A phenylalanine lay exposed on one strand of the target, a carrier domain-containing protein from Paenibacillus, with a methionine and a leucine nearby and acidic side chains around them. The starting design was a 79-residue helical minibinder modelled against this surface.

Target sequence: MMDSKIFEIIKDVVNSYLLELDQVVVIESEVIYGNNKIEYALSSDEYMASISILQNLTYDFFVLDIESETAIVSKTEQFKEIDELFCDLKVDIASFANFKK

Starting binder: SETERYLERRIRALEAIDRLEERLERAEREAEEEGSPAGAADAEEVASILRHYGNLAVLKDALREAIAELEEELRREAQ

Predicted structure:
């Protein structure tokens, strides 16, 4: 019952957070891999982020500086509860939106 | 224009993926053909970066579709 619905909840949350950012951040791709994970590729003017969330609430956030081809953020954490994950997710998306050169 | 900004963003993203893939191929060739430790290290670094973006064919197709839509939008704006 929780399996496929967790990814729908995540999609609603991500879309809500992006609406708050007034389109500074763009979703380039959203892919659901069966019941295992959901992945996002996000872009801004100079960076490209990846967000991966697994069924067991393993959360990966990665940011690439496009021009230098270097990682400026690489973060992996497993959460016990989805609300804790959403707190980090909101902060990380907001932080990504504010990265500037 | 905003449409031009979004178009440039997608093009840069697609080009970045292409550059990383080319860098990986070059590094792998240097590691295999020359026995280069620097090539092997670079291949590992680039592969690690690319794994974060999942299925690259899907991502690149999505970027190409977005680019085509933005290019058509720019044409309409110029009319």
């Amino acid at each position: 019952m929780m399996d496929s619905k967790i990814f729908e909840i995540i999609k609603d949350v991500v879309n809500s957070y992006l609406l708050e950012l007034d389109q500074v951040v763009v979703i380039e791709s959203e892919v659901i891999y069966g019941n295992n994970k959901i992945e996002y590729a996000l872009s801004s003017d100079e960076y490209m982020a990846s967000i991966s969330i697994l069924q067991n609430l393993t959360y990966d956030f990665f940011v690439l500086d496009i021009e230098s081809e270097t990682a400026i953020v690489s973060k992996t954490e497993q959460f016990k509860e989805i609300d804790e994950l959403f707190c980090d997710l909101k902060v990380d998306i907001a932080s990504f939106a504010n990265f500037k050169k | 224009s905003e449409t031009e900004r979004y178009l440039e963003r997608r093009i840069r993203a697609l080009e970045a993926i292409d550059r990383l893939e080319e860098r990986l191929e070059r590094a792998e060739r240097e590691a295999e053909e020359e026995g280069s430790p620097a090539g092997a290290a670079d291949a590992e670094e680039v592969a690690s970066i690319l794994r974060h973006y999942g299925n690259l064919a899907v991502l690149k197709d999505a970027l190409r579709e977005a680019i085509a839509e933005l290019e058509e939008e720019l044409r309409r704006e110029a009319q």

All structures were computed, and every change in binding described here was a prediction rather than a measurement.

Binder helix 2 covered that phenylalanine, target F62, with I49, H52 and Y53. Helix 1 presented a row of arginines to target D45, E28 and E69, while L59 and L63 of helix 3 rested against target E28. Each mutant was built on and compared with the reference, meaning the best design up to that point.

With H52R, the binder was predicted to hold the target less avidly. The histidine had packed on target F62 and hydrogen-bonded to D60. Arginine kept the F62 contact and the backbone hydrogen bond to target S50, formed a salt bridge with D60 and reached S74. These contacts did not explain the loss, though a compact ring may suit this spot better than a long, flexible chain.

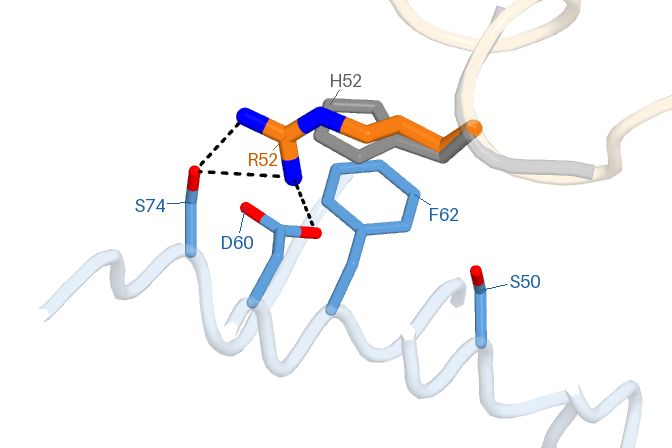
H52R beside target S50, D60, F62 and S74, with the old side chain in gray, the new one in orange and target residues in blue. In every panel, a dashed line is a polar contact in that particular model; the text follows the consensus of the predictions, so the two can differ.

As a variant of the reference, L63V was a stronger binder in the model. Both side chains packed on target E28. In helix 1, R10 gained packing on target V26 and R12 on target D45, while R19 lost a hydrogen bond to the backbone of target I66. The smaller valine may have let the helices settle more closely onto the target. L63V became the reference.

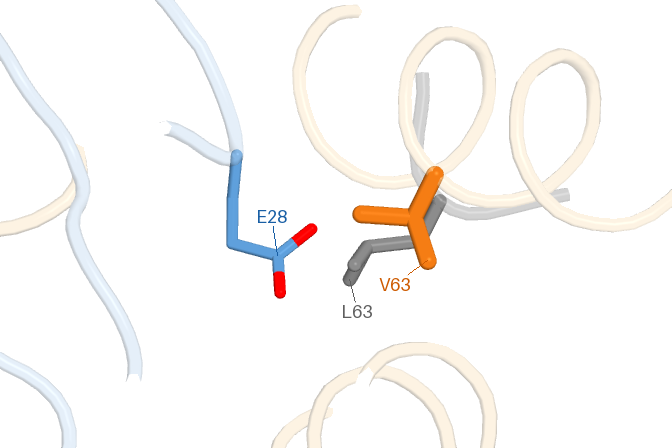
L63V next to target E28.

The pair E2D/Y6F weakened predicted affinity. Binder E2 had only grazed target Q23, and aspartate made no lasting contact. F6 still packed on target Q23 and V26 but, lacking a hydroxyl, lost the tyrosine's hydrogen bonds to Q23. Binder L59 also came away from target E28 and A41. The missing hydroxyl was a plausible cause, although the substitutions were not tested apart.

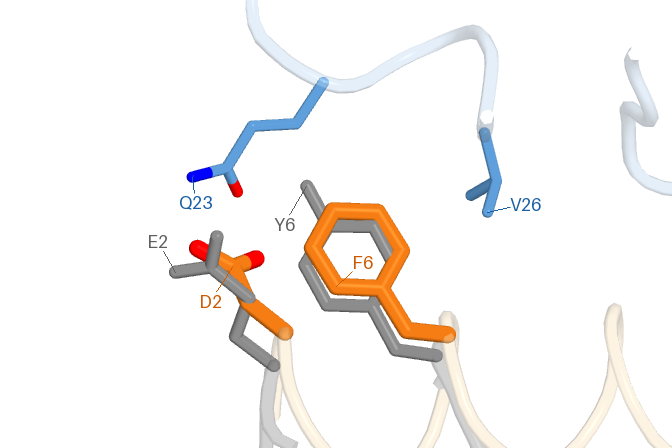
Y6F and E2D, shown with target Q23 and V26.

For the R19S/G54L mutant, computed affinity declined sharply. Serine reduced the salt bridge with target E69 to a hydrogen bond. In the binder loop, where glycine had hardly met target Y33 and E39, leucine packed on target K37 and made a backbone hydrogen bond to E39. Glycine allows backbone angles that other residues resist, so loop strain may have contributed, as may the lost charge.

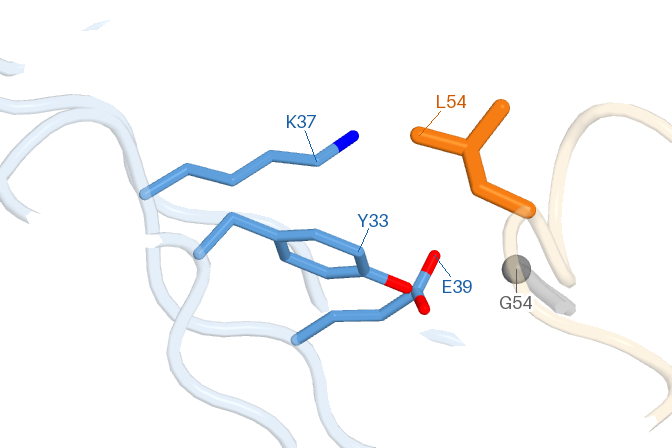
G54L among target Y33, K37 and E39.

R10F/I49V pushed predicted binding downward. Phenylalanine packed on target V26 and E28 but could not replace the arginine's salt bridge with E28. Valine retained the contacts of I49 with target F62 and L64, with less bulk to cover them. The lost charge pair was the more visible change, but either substitution could have mattered.

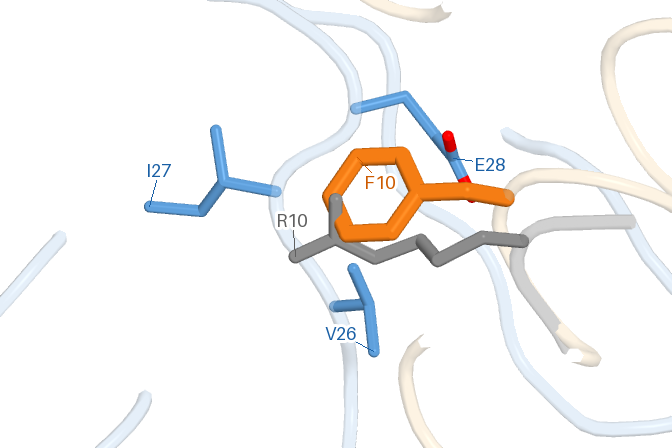
R10F with target V26, I27 and E28.

With R10K/H52Q, the binder was expected to bind far less avidly. Lysine preserved the salt bridge with target E28 but no longer packed on V26. Glutamine stayed against target F62 and lost the hydrogen bond to D60. Binder Y6 and V63 shed packing contacts too. Keeping the charge at position 10 and a polar side chain at 52 was evidently not enough.

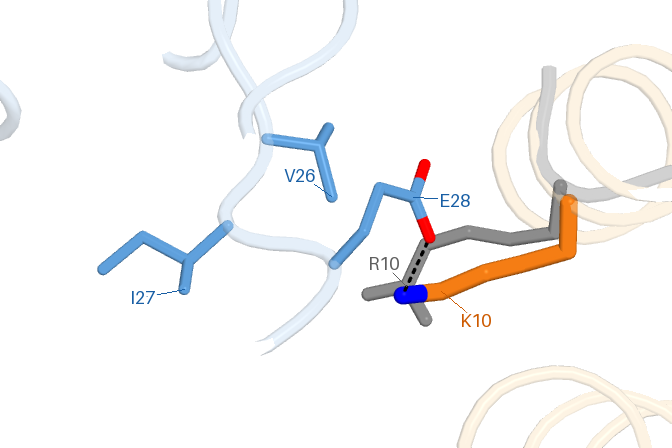
R10K with target V26, I27 and E28.

A16W/Y53I was a much weaker binder than the reference by prediction, and could not be placed reliably on the target. Binder A16 had sat against target I66, while Y53 had spanned target M48, A49, S50 and F62 and hydrogen-bonded to the M48 backbone. Tryptophan may have been too large for the first site, and isoleucine a poor match for the second. With no trustworthy structure, both remained conjectures.

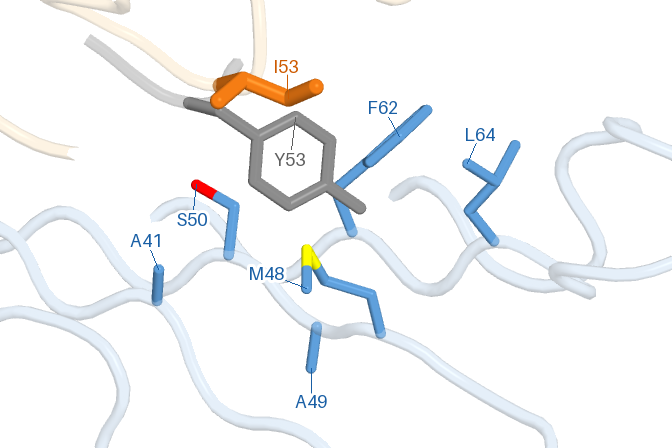
Y53I with target A41, M48, A49, S50, F62 and L64.

R9E/R23Q left predicted affinity about where it was, but the binder adopted a different pose. R9 had formed a salt bridge with target D45 and hydrogen bonds to the backbone of target Q23 and V24, whereas E9 lay near the like-charged target E46. At binder position 23, glutamine barely reached target E69, the arginine's former partner. The contacts did not account for the level result, which said little about tolerance in the original pose. The reference was kept.

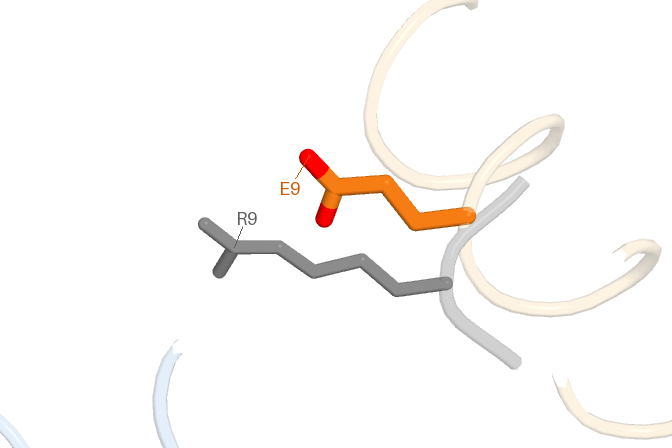
R9E, with the old binder laid onto the new pose and no target residue near enough to draw.

For the L59I mutant, modelled affinity fell steeply. Leucine had packed on target E28 and A41, and isoleucine kept A41 but exchanged E28 for S29. Binder G54 and N55 gained backbone hydrogen bonds to target E39 and Y33. Since the two side chains are isomers, shape was the likely issue: branching close to the backbone may have disturbed the seating of helix 3.

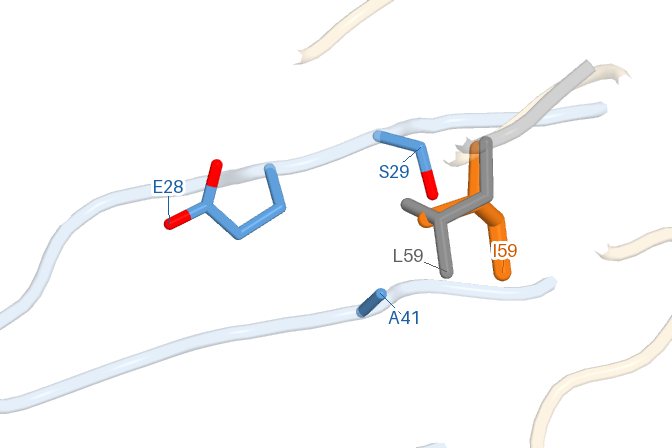
L59I with target E28, S29 and A41.

R23W/Y53P drove predicted binding far downward, leaving no dependable pose. Tryptophan removed the charge that had paired with target E69. Proline removed the ring lying across target M48 and F62, and probably distorted helix 2, since it lacks a backbone amide hydrogen. Like the earlier Y53I-containing mutant, this suggested a need for an aromatic ring at 53, although both carried a second substitution.

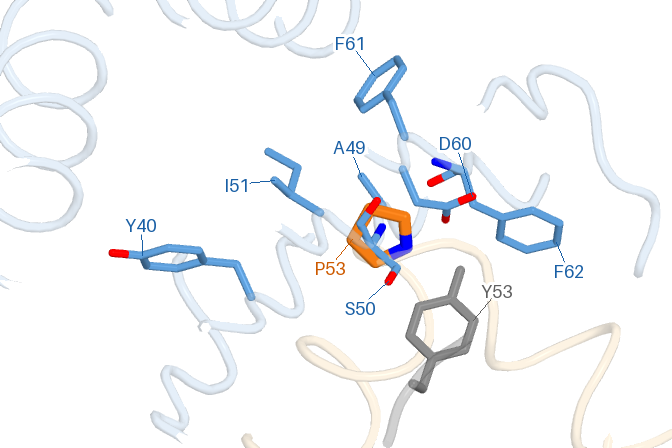
Y53P laid onto the earlier design's pose, with target residues including A49, S50, D60 and F62.

With A13S/Y53F, the binder was predicted to bind more avidly. A13 had only brushed target E28 and M48, whereas serine hydrogen-bonded to E28 and packed on M48. F53 gave up the hydrogen bond to the target M48 backbone, kept the tyrosine's packing and added target L64. This largely nonpolar patch seemed to need the ring more than the hydroxyl. Both substitutions entered the reference.

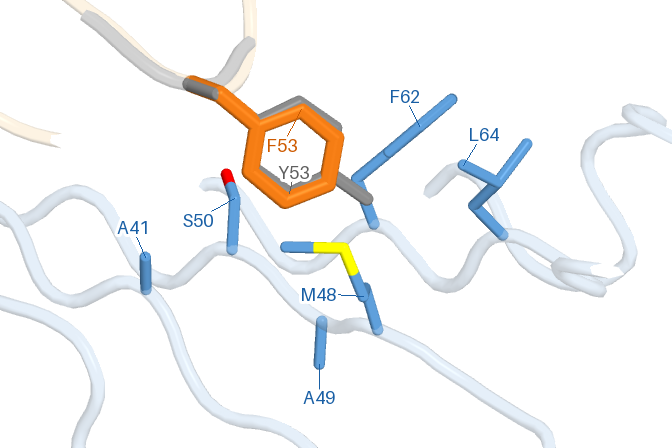
Y53F with target A41, M48, A49, S50, F62 and L64.

Against this reference, R5Q/R23A came out as a far weaker binder in the model. R5 had been making only marginal contact with target Q23, and glutamine made none that lasted. Alanine at binder position 23 lost both a salt bridge and a hydrogen bond to the backbone of target E69, and S13 slipped off target M48. The E69 anchor looked the likelier cause, at least in this pose, but the mutant also took a positive charge from position 5.

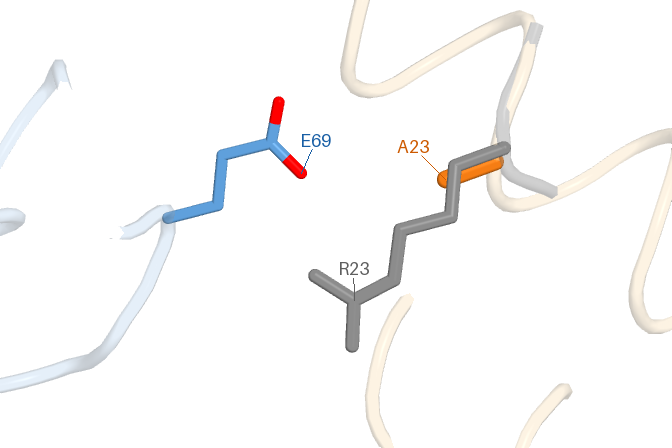
R23A opposite target E69.

R9M/S13A improved computed affinity. Methionine gave up the arginine's salt bridge with target D45 and hydrogen bond to the V24 backbone, and packed on V24, V26 and S44. Binder R5 took over the D45 salt bridge, and both R5 and Y6 gained packing on V24, while Y6 left target Q23. The restored A13 packed on target E28 and M48. The target's two valines appeared to welcome a nonpolar partner, and the serine's hydrogen bond proved dispensable in this setting. This mutant became the reference.

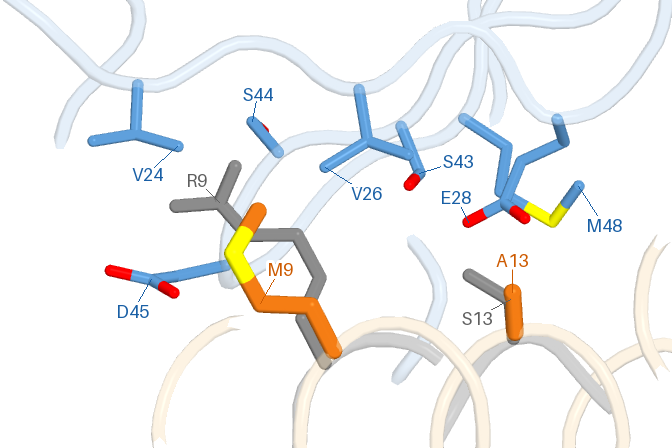
R9M and S13A with target V24, V26, E28, S43, S44, D45 and M48.

For the I49K/F53Y mutant, predicted affinity declined and the pose shifted. Neither new side chain held a steady contact, so their packing on target F62 and L64 was gone. Binder Y6 left target V24 and V26, while binder I17 moved onto L64. Tyrosine had occupied position 53 comfortably in earlier designs, which cast suspicion on lysine, a charged group brought to a hydrophobic surface.

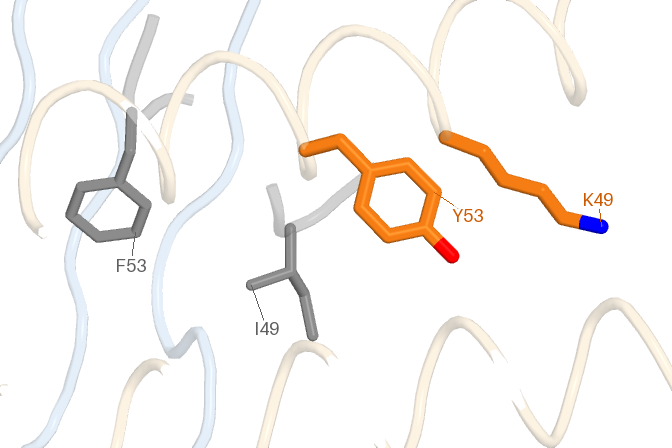
F53Y and I49K, with the old binder laid onto the new pose and no target residue close enough to show.

M9L/R10T moved modelled binding downward. Leucine kept the methionine's packing and added target D45. Threonine hydrogen-bonded to target E28, but lost the arginine's salt bridge there, its packing on V26 and its hydrogen bond to the I27 backbone. Every mutant that replaced R10 had fared worse, which pointed to arginine's combination of reach and charge, though it was never replaced alone.

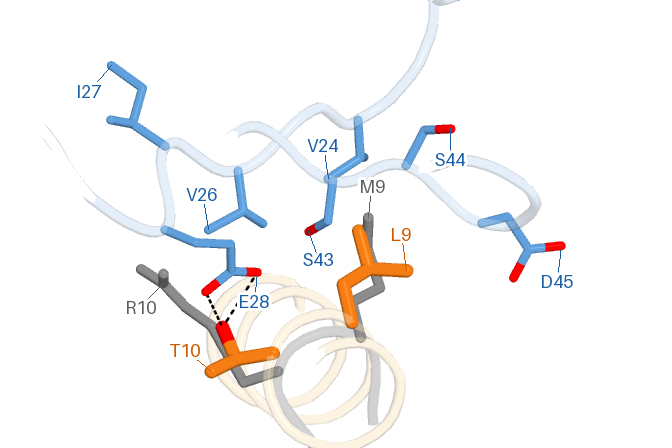
M9L and R10T with target V24, V26, I27, E28, S44 and D45.

With R5K/R19A, the binder was expected to bind much as before. Lysine reproduced the arginine's packing on target V24 and salt bridge with D45. Alanine lost the salt bridge with target E69, but binder R23 still engaged that residue and gained a hydrogen bond to its backbone. R19 therefore seemed expendable, making G54L the stronger suspect in the earlier R19S/G54L mutant. The reference stood.

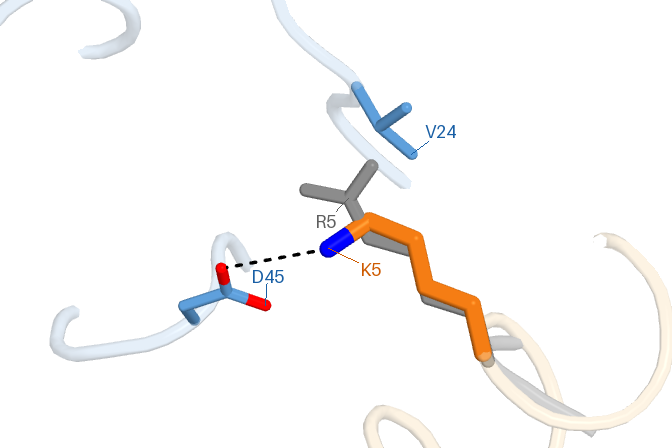
R5K with target V24 and D45.

As a variant of the reference, G54R was a weaker predicted binder. Where glycine had scarcely touched the target, arginine formed a salt bridge with E39 but came close to the positive K37. Binder R10 lost its hydrogen bond to the target I27 backbone, and L59 its packing on target E28. Repulsion may have contributed, but loop strain or crowding would also fit the leucine result at this position.

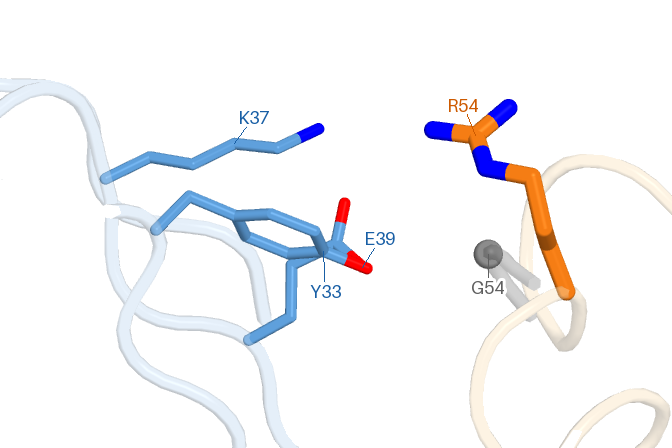
G54R among target Y33, K37 and E39.

The best design overall was the reference reached with R9M/S13A, which differed from the start by R9M/Y53F/L63V. It was predicted to bind far better than the starting design, through a confidently modelled interface.

Final binder: SETERYLEMRIRALEAIDRLEERLERAEREAEEEGSPAGAADAEEVASILRHFGNLAVLKDAVREAIAELEEELRREAQ

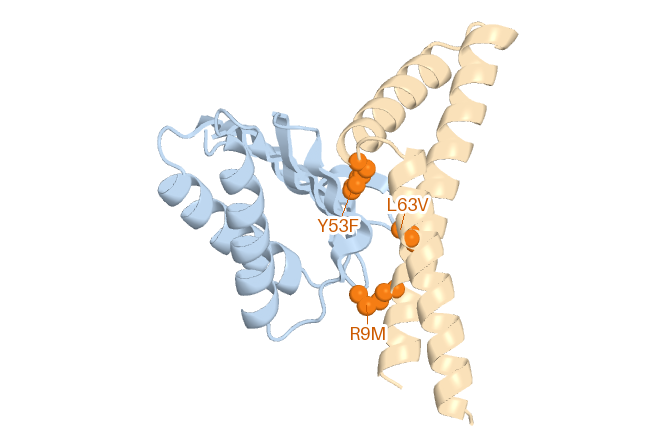
The final complex, with the target in pale blue, the binder in pale orange and the side chains that differ from the start as orange spheres.

The predictions favored a nonpolar center over target M48, F62 and L64, covered by an aromatic ring at binder position 53, phenylalanine in the best design, and isoleucine at 49. Histidine at 52 bridged target F62 and D60. Small residues at 13 and 16 sat against target M48 and I66, and methionine at 9 joined Y6 over target V24 and V26. In helix 3, leucine was preferred at 59 and the smaller valine at 63.

Around that center, the models favored positive side chains facing the target's acids: arginine at 10 for E28, arginine at 23 for E69, and R12 with either arginine or lysine at 5 for D45. They argued against a charge at 49, a nonaromatic residue at 53, isoleucine at 59 and bulky replacements for G54. Only the preferences at 52, 54, 59 and 63 rested on single substitutions. An added salt bridge, as at 52 or 54, did not by itself make a better predicted binder.